User: The target is an RmlD-like substrate binding domain-containing protein from Methylophilaceae.
Target: MKLDHFKHLFFVSSTRVYGQKTTKILSELDIAEPSDYGGEALMEAETVARQLKDKATILRLSGIYGPNRKRMIQLAQSNPGNWPATNNWSNRIHEEDAARFIVFLMKRIMMNESIEPLYLVTDGVPTKQYDVLTWIRNRLQLTTDTIELPILESGKQLQSVLLNQTGFVLKYPDFTYGYEAIID
Starting nanobody, numbered sequentially: QVQLVESGGGLVQAGGSLRLSCAASGYISDISTLGWFRQAPGKEREGVAAMLVLFSFPLYADSVKGRFTISRDKGKNTVYLQMDSLKPEDTATYYCAAASGLIILDFYDQWGQGTQVTVSS

The predicted pose of the binder on its target:
């Protein structure tokens, strides 16, 4: 790859733009309905990036985790009384897979293959927050017998429809693979 | 508003190693990509390595893949280029560069002053 001849922009947006309260699984094919200032600002920035048309691609990333983002491990190690007050759905993408997908798209562009103007970058395995934290705690051989499960309040469930249509293969298809690699 | 300062250049025999450092200061939270470039006398500047900062993910030119390693010290906002198995054709002035806001590989808006690397045969 010639690093200095690539003429395409990737705007890193966020699944924060999906602010609608729903039990349905959302994807790139659904209209984003931001519900807070951050989501609205990101939608405006996406609109500006879209002015570049076929020279820009918007990437809506879900929660990034990996060896350089260990917040959930630290939370799982903490006192469970400090865990979130609700058991919401959560969505994530391993940091290596996010970067690998960007490189995958770069290669397609360099080979004059078409790409979509927008991708939702998530592993497509929505999981409740307490299930992730409890799993990590068990893998660290820490007790889980005092954890009280709060009410599932909301959160969104996401699928990466357009990303999957590219044939890109995740190295870490769900959080168990990703966190196992970090813990080991 | 990012300042970049390179260090670690010098003279080394073929087959040897050097480690370049690039210290970043200023508005470093906006940096999306950090890159290393080199330019030999009479040649065009070429990209050597890049770091997609948000993902801590390295990219390499084919000419250095397997020999050079880019890495980052998050606590010091410093990027390194470990250069192993150096060859005389690696002789060049090496520059650190930064891009802000967007992931772009061919346009960097901040550059260091460069550090000389000379590999003798």

Reply: All structures and outcomes here are computed, and none is confirmed by experiment.

User: What do Phe57→Leu and Leu102→Phe do to the nanobody in the first trial?

Reply: Computed binding drops sharply. Originally, binder Phe57 in CDR2 rests on target Ala99, Arg100 and Val103, and binder Leu102 in CDR3 on target Leu9 and Phe11. The variant cannot be placed reliably, so the starting design remains the current lead.

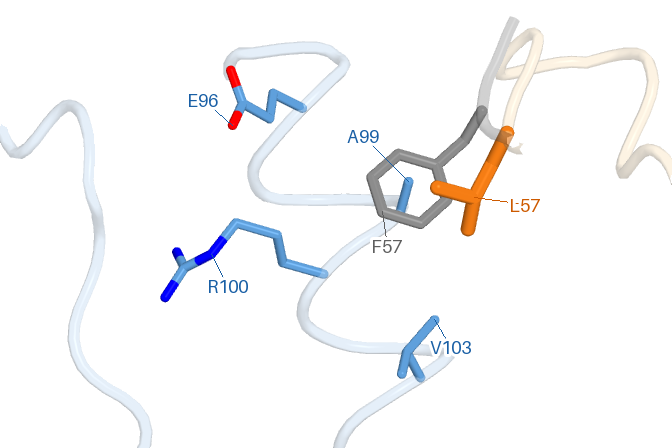
Phe57→Leu, with the old side chain gray, the new one orange, and target residues including Ala99 and Arg100 blue. Dashes in these pictures mark polar contacts in a single prediction; the discussion ignores those that don't recur across predictions.

User: And Phe57→Tyr with Gly101→Phe?

Reply: This pair comes out ahead in the prediction and becomes the current lead. Binder Tyr57 keeps a ring against target Ala99 and Arg100, while Phe101 reaches target Leu9, where glycine had no lasting contact. That added nonpolar surface may offset the packing lost by binder Leu102, though either substitution could drive the gain.

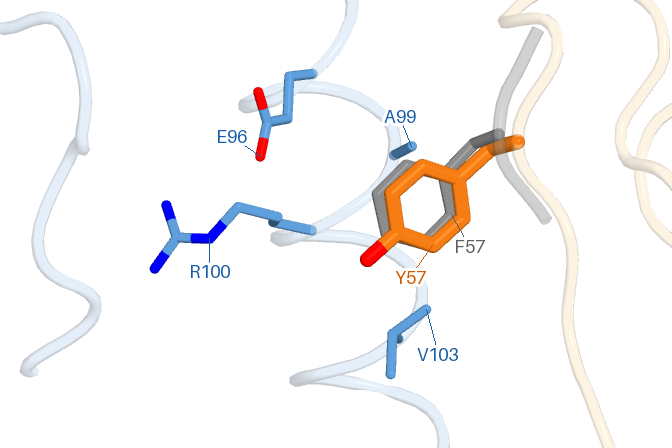
Phe57→Tyr beside target Ala99, Arg100 and Val103.

User: What about Phe55→Leu and Leu59→Pro?

Reply: They are predicted to be very harmful and are dropped. In the current lead, Phe55 nestles among target Leu61, Ala98, Ala99 and Ile102, and Leu59 meets target Leu3. No dependable complex emerges; leucine may underfill the hydrophobic site, or proline may distort the backbone.

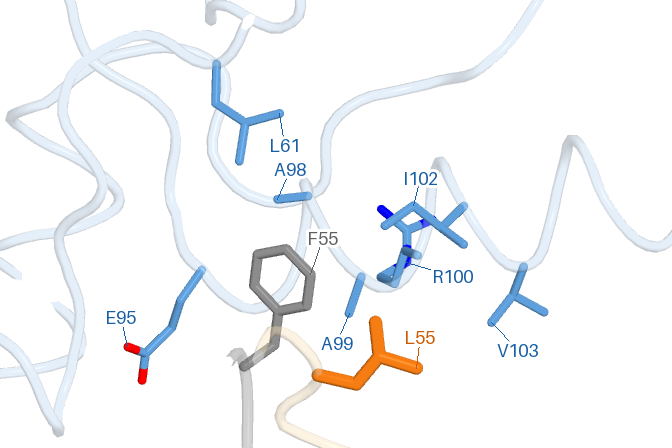
Phe55→Leu overlaid on the earlier pose, near target Leu61, Ala98 and Ile102.

User: How do Ala50→Gly and Phe101→Leu fare?

Reply: Computed binding goes down, so neither is kept. The binder shifts, losing Ala50's faint touch on target Leu3 and Phe101's packing against target Leu9. New contacts elsewhere apparently fail to compensate.

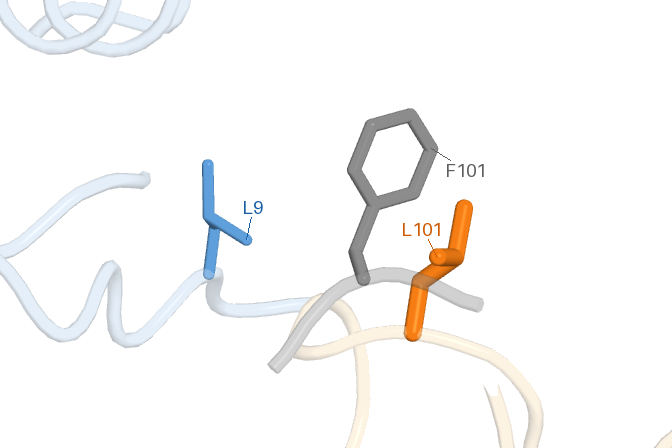
Phe101→Leu beside target Leu9.

User: Leu54→Asp with Asp106→Leu?

Reply: The pair is expected to reduce affinity and is set aside. In a shifted pose, binder position 54 keeps its backbone hydrogen bond to target Arg69 but leaves target Val12. Binder position 106 gives up packing on target Phe6 and Lys7 and a hydrogen bond to the latter's backbone, and only grazes target Leu3 and Asp4.

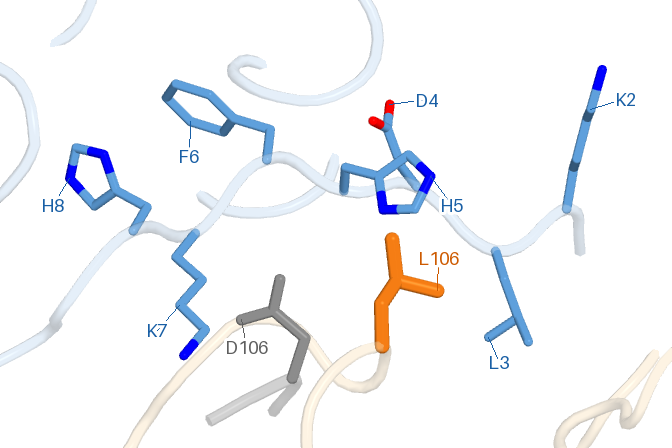
Asp106→Leu near target Leu3, Asp4, Phe6 and Lys7.

User: What happens with Tyr57→Trp and Ile104→Tyr?

Reply: The variant falls far behind the current lead in the prediction. Binder Trp57 adds target Glu96 to its partners, and Tyr104 presses on target Lys7, His8 and Leu9, a stretch isoleucine only skimmed. These richer contacts do not explain the loss.

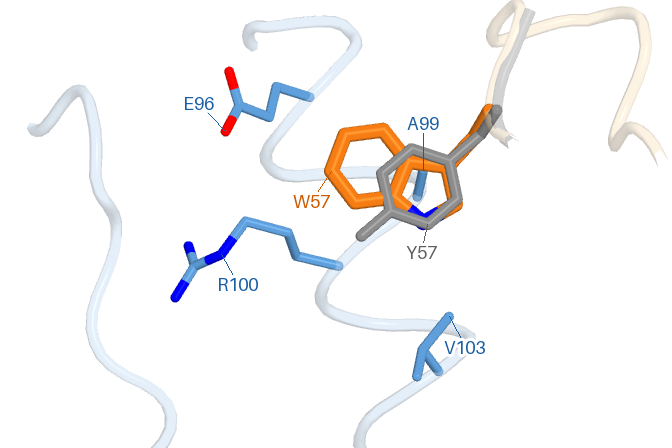
Tyr57→Trp beside target Glu96, Ala99 and Arg100.

User: And Ala50→His with Ile104→Leu?

Reply: They are predicted to be deleterious and are not retained. Binder His50 loses alanine's light contact with target Leu3, while position 104 moves from the edge of target His8 and Leu9 onto target Met106 and Met110. Histidine might fit poorly within the nanobody, but the cause is unclear.

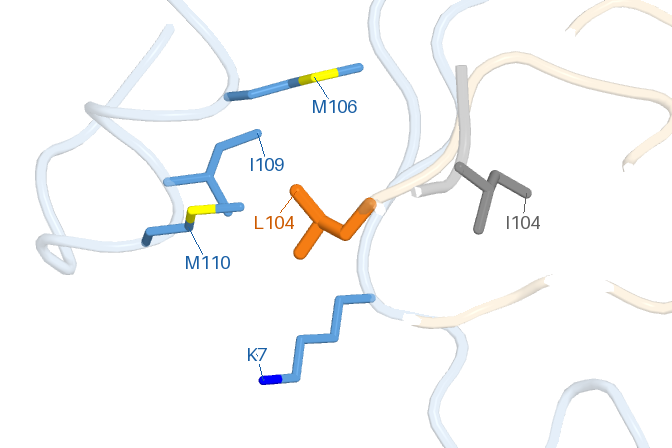
Ile104→Leu near target Met106 and Met110, with the old binder overlaid on the new pose.

User: What of Leu54→Gln and Phe55→Val?

Reply: Computed binding falls steeply, and both are discarded. Binder Leu54 had contacted target Val12 and Arg69, next to Phe55 in its hydrophobic site. The variant has no reliable placement, plausibly because polar glutamine and small valine remove too much nonpolar surface.

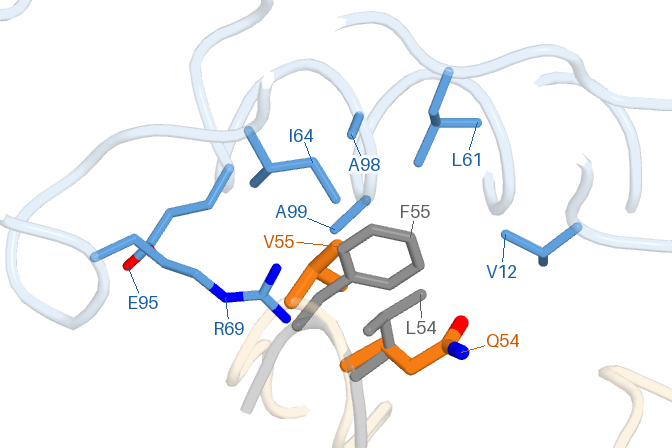
Leu54→Gln and Phe55→Val near target Val12, Leu61 and Arg69.

User: Phe55→Arg with Asp106→Ala?

Reply: This trial is expected to reduce affinity greatly, leaving the current lead unchanged. The binding geometry is uncertain, but arginine would bring charge into the ring's nonpolar site, and alanine cannot make aspartate's hydrogen bond to the target Lys7 backbone.

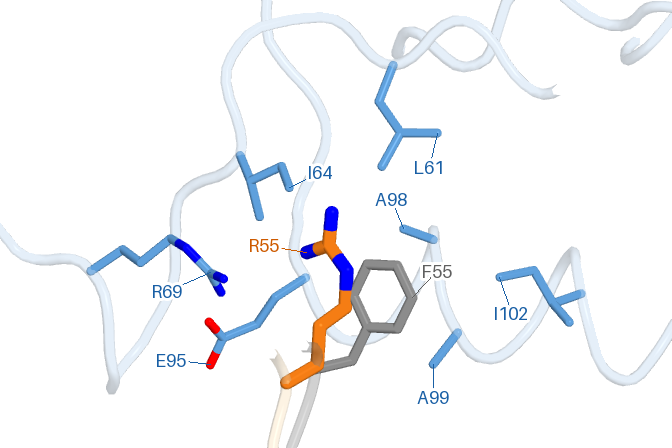
Phe55→Arg overlaid on the earlier pose, near target Leu61, Ile64 and Ile102.

User: How about Ser56→Gly and Leu59→Val?

Reply: They come out behind in the prediction and are dropped. Binder Gly56 loses serine's glancing contact with target Asn68, and the shorter Val59 leaves target Leu3, only brushing target Val103. Lost packing or a floppier loop could be responsible.

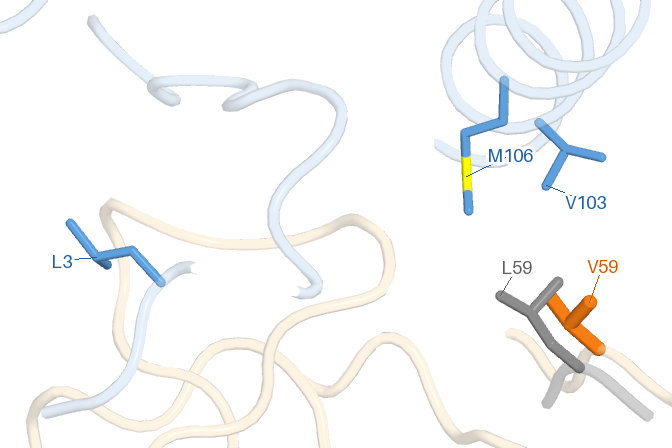
Leu59→Val near target Leu3, Val103 and Met106.

User: And Phe55→Asn with Ile103→Met?

Reply: The pair is predicted to be strongly deleterious and is rejected. No trustworthy pose remains. Small, polar asparagine probably suits the hydrophobic site poorly, although replacing binder Ile103, which lay against target Phe10, may also matter.

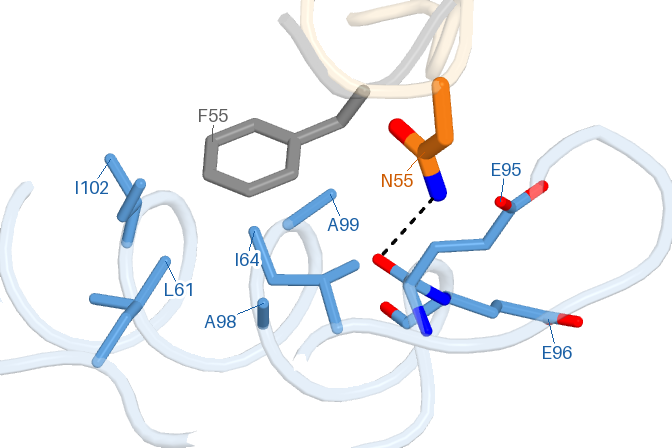
Phe55→Asn near target Leu61, Ala98, Ala99 and Ile102.

User: What do Ile104→Ala and Asp106→Gln do?

Reply: Computed binding goes up, making this the current lead. Binder Ala104 skims target His8 and Leu9 just as isoleucine did, suggesting bulk is unnecessary there. Gln106 stays against target Lys7 without the hydrogen bond. Elsewhere, binder Ser56 hydrogen-bonds to target Asn68 and binder Leu102 regains target Phe11, so the benefit may be indirect.

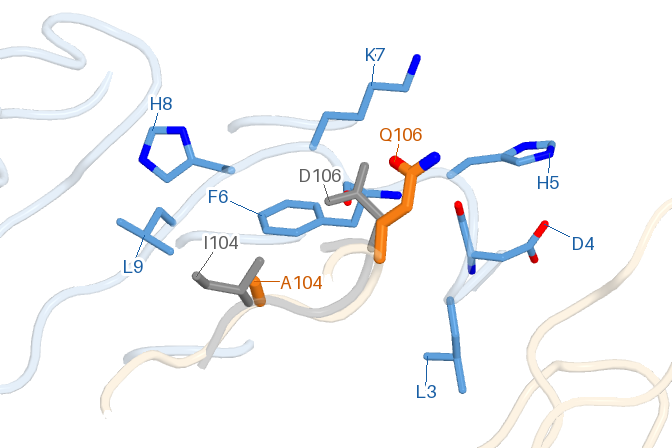
Ile104→Ala and Asp106→Gln near target Lys7, His8 and Leu9.

User: What about Leu54→Asp, now with Leu102→Ile?

Reply: This combination is expected to enhance affinity and takes over as the current lead. Binder Asp54 trades packing on target Val12 and Ile64 for a salt bridge with target Arg69, keeping the backbone hydrogen bond. Binder Ile102 covers target Leu9 as well as Phe11, and binder Phe55 gains target Ile64. The earlier aspartate variant lacked this salt bridge, so its value probably depends on the surrounding residues.

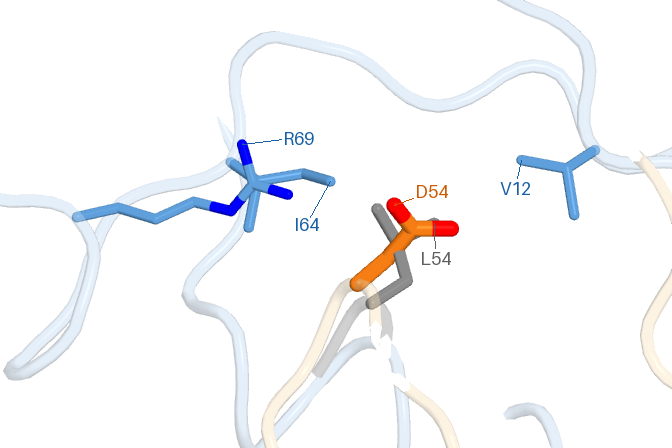
Leu54→Asp beside target Val12, Ile64 and Arg69.

User: Phe107→Tyr and Tyr108→Trp?

Reply: They are predicted to be very harmful, and neither is kept. Binder position 107 loses target Lys7, while 108 has no stable target contact either way. Binder Phe101 also loses the backbone hydrogen bond it makes to target Val12 in the current lead, suggesting that CDR3 is disturbed.

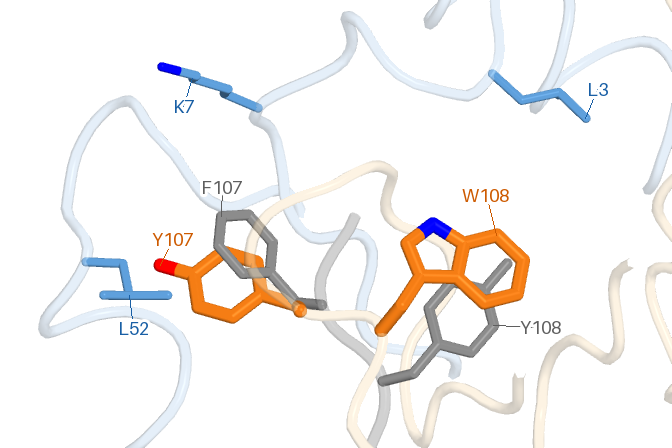
Phe107→Tyr and Tyr108→Trp with target Leu3, Lys7 and Leu52.

User: And Phe107→Tyr paired with Ile103→Phe?

Reply: Computed binding declines, so the current lead stands. Binder Ile103 had paired its backbone with target Phe10 and packed against target Phe10, Val12 and Ile102. Phenylalanine only grazes other residues, perhaps because its ring is too large for that spot. Binder Tyr107 again misses target Lys7.

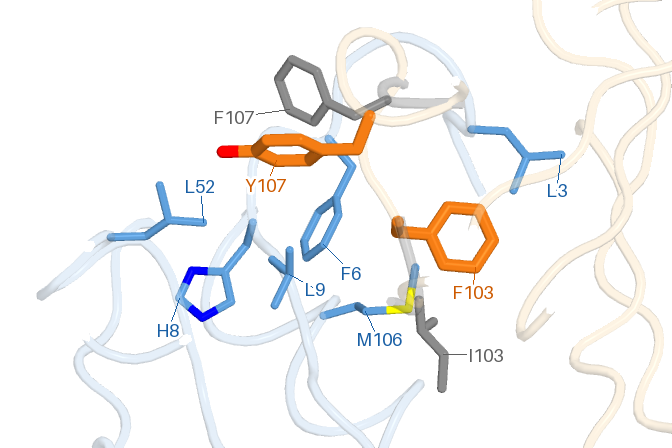
Ile103→Phe and Phe107→Tyr near target Phe6, Leu9 and Leu52, with the old binder overlaid on the new pose.

User: How do Leu59→Met and Phe101→Leu compare?

Reply: They land far behind in the prediction and are discarded. Binder Met59 firms up a light contact with target Val103, but Leu101 settles on target Leu9, abandoning the target's Phe11 and the Val12 backbone bond. The salt bridge and the backbone pairing with target Phe10 also vanish. Both trials containing Leu101 lose ground, hinting that the ring matters.

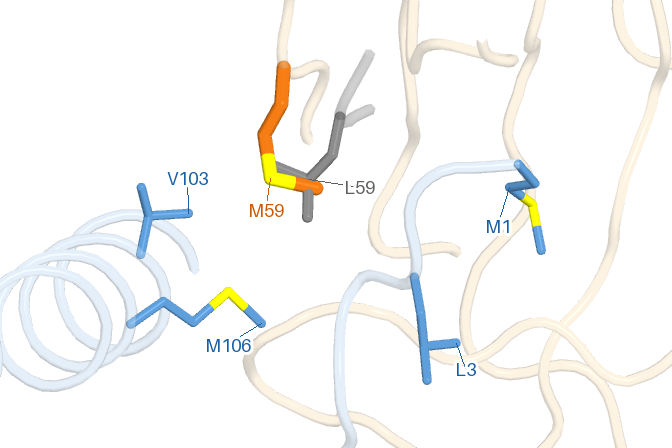
Leu59→Met near target Met1, Leu3 and Val103.

User: What about Tyr57→His with Ile103→Glu?

Reply: Computed binding plunges, and neither carries forward. The model finds no convincing arrangement. Glutamate would put charge among isoleucine's hydrophobic partners, and histidine may replace tyrosine poorly against target Ala99.

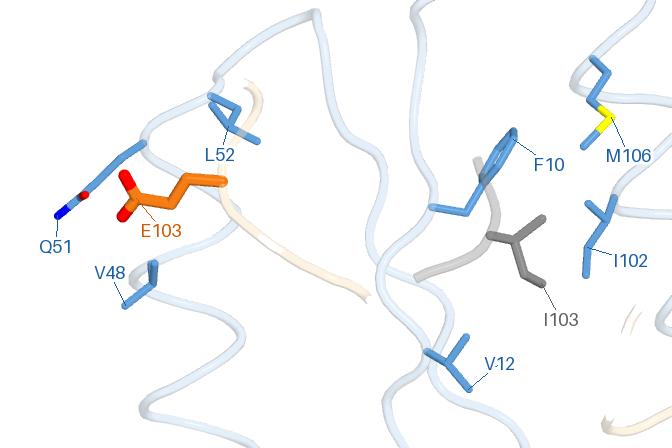
Ile103→Glu overlaid on the earlier pose, near target Phe10, Val12 and Ile102.

User: And Asp54→Leu with Tyr57→Val?

Reply: These are expected to reduce affinity severely and are dropped. The pose is unresolved, but leucine cannot form the salt bridge to target Arg69, and valine removes the ring from target Ala99. Since earlier leads tolerate Leu54, valine is the likelier cause.

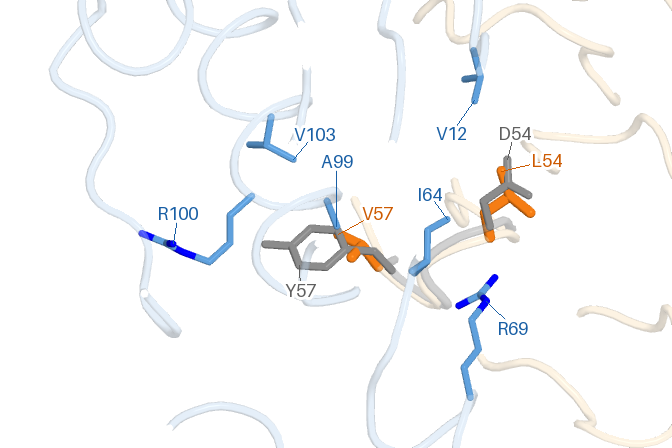
Asp54→Leu and Tyr57→Val near target Arg69, Ala99 and Arg100.

User: Which design is best overall, and what does this target want?

Reply: The best carries Leu54→Asp, Phe57→Tyr, Gly101→Phe, Leu102→Ile, Ile104→Ala and Asp106→Gln. It comes out far ahead of the start in the prediction, with a confidently modelled interface.
Its sequence: QVQLVESGGGLVQAGGSLRLSCAASGYISDISTLGWFRQAPGKEREGVAAMLVDFSYPLYADSVKGRFTISRDKGKNTVYLQMDSLKPEDTATYYCAAASFIIALQFYDQWGQGTQVTVSS

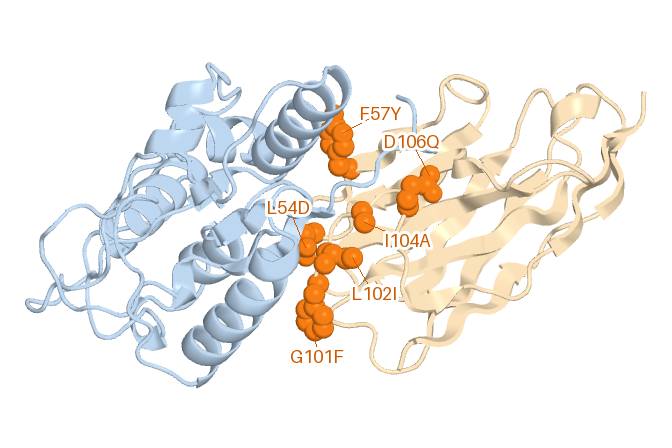
The final complex, with the target pale blue, the binder pale orange and the changed side chains as orange spheres.

Because substitutions come in pairs, individual preferences are inferences. In CDR2, the predictions favor Phe55 in the hydrophobic site formed by target Leu61, Ile64, Ala98, Ala99 and Ile102, Tyr57 against target Ala99, and Asp54 where it can form a salt bridge with target Arg69.

In CDR3, they favor hydrophobic Phe101, Ile102 and Ile103 along the target strand from Leu9 to Val12, secured by backbone hydrogen bonds. A small Ala104 suffices. Further along the binder, Leu105 covers target Leu3, Phe6 and Met106, polar Gln106 hydrogen-bonds to the target Asp4 backbone, and Phe107 rests on target Lys7.

On the binder, the predictions disfavor replacing Phe55, Leu59, Phe101 or Phe107, going beyond phenylalanine or tyrosine at 57, and placing a charge or a ring at 103. They favor preserving the hydrophobic fit and backbone pairing over simply adding contacts.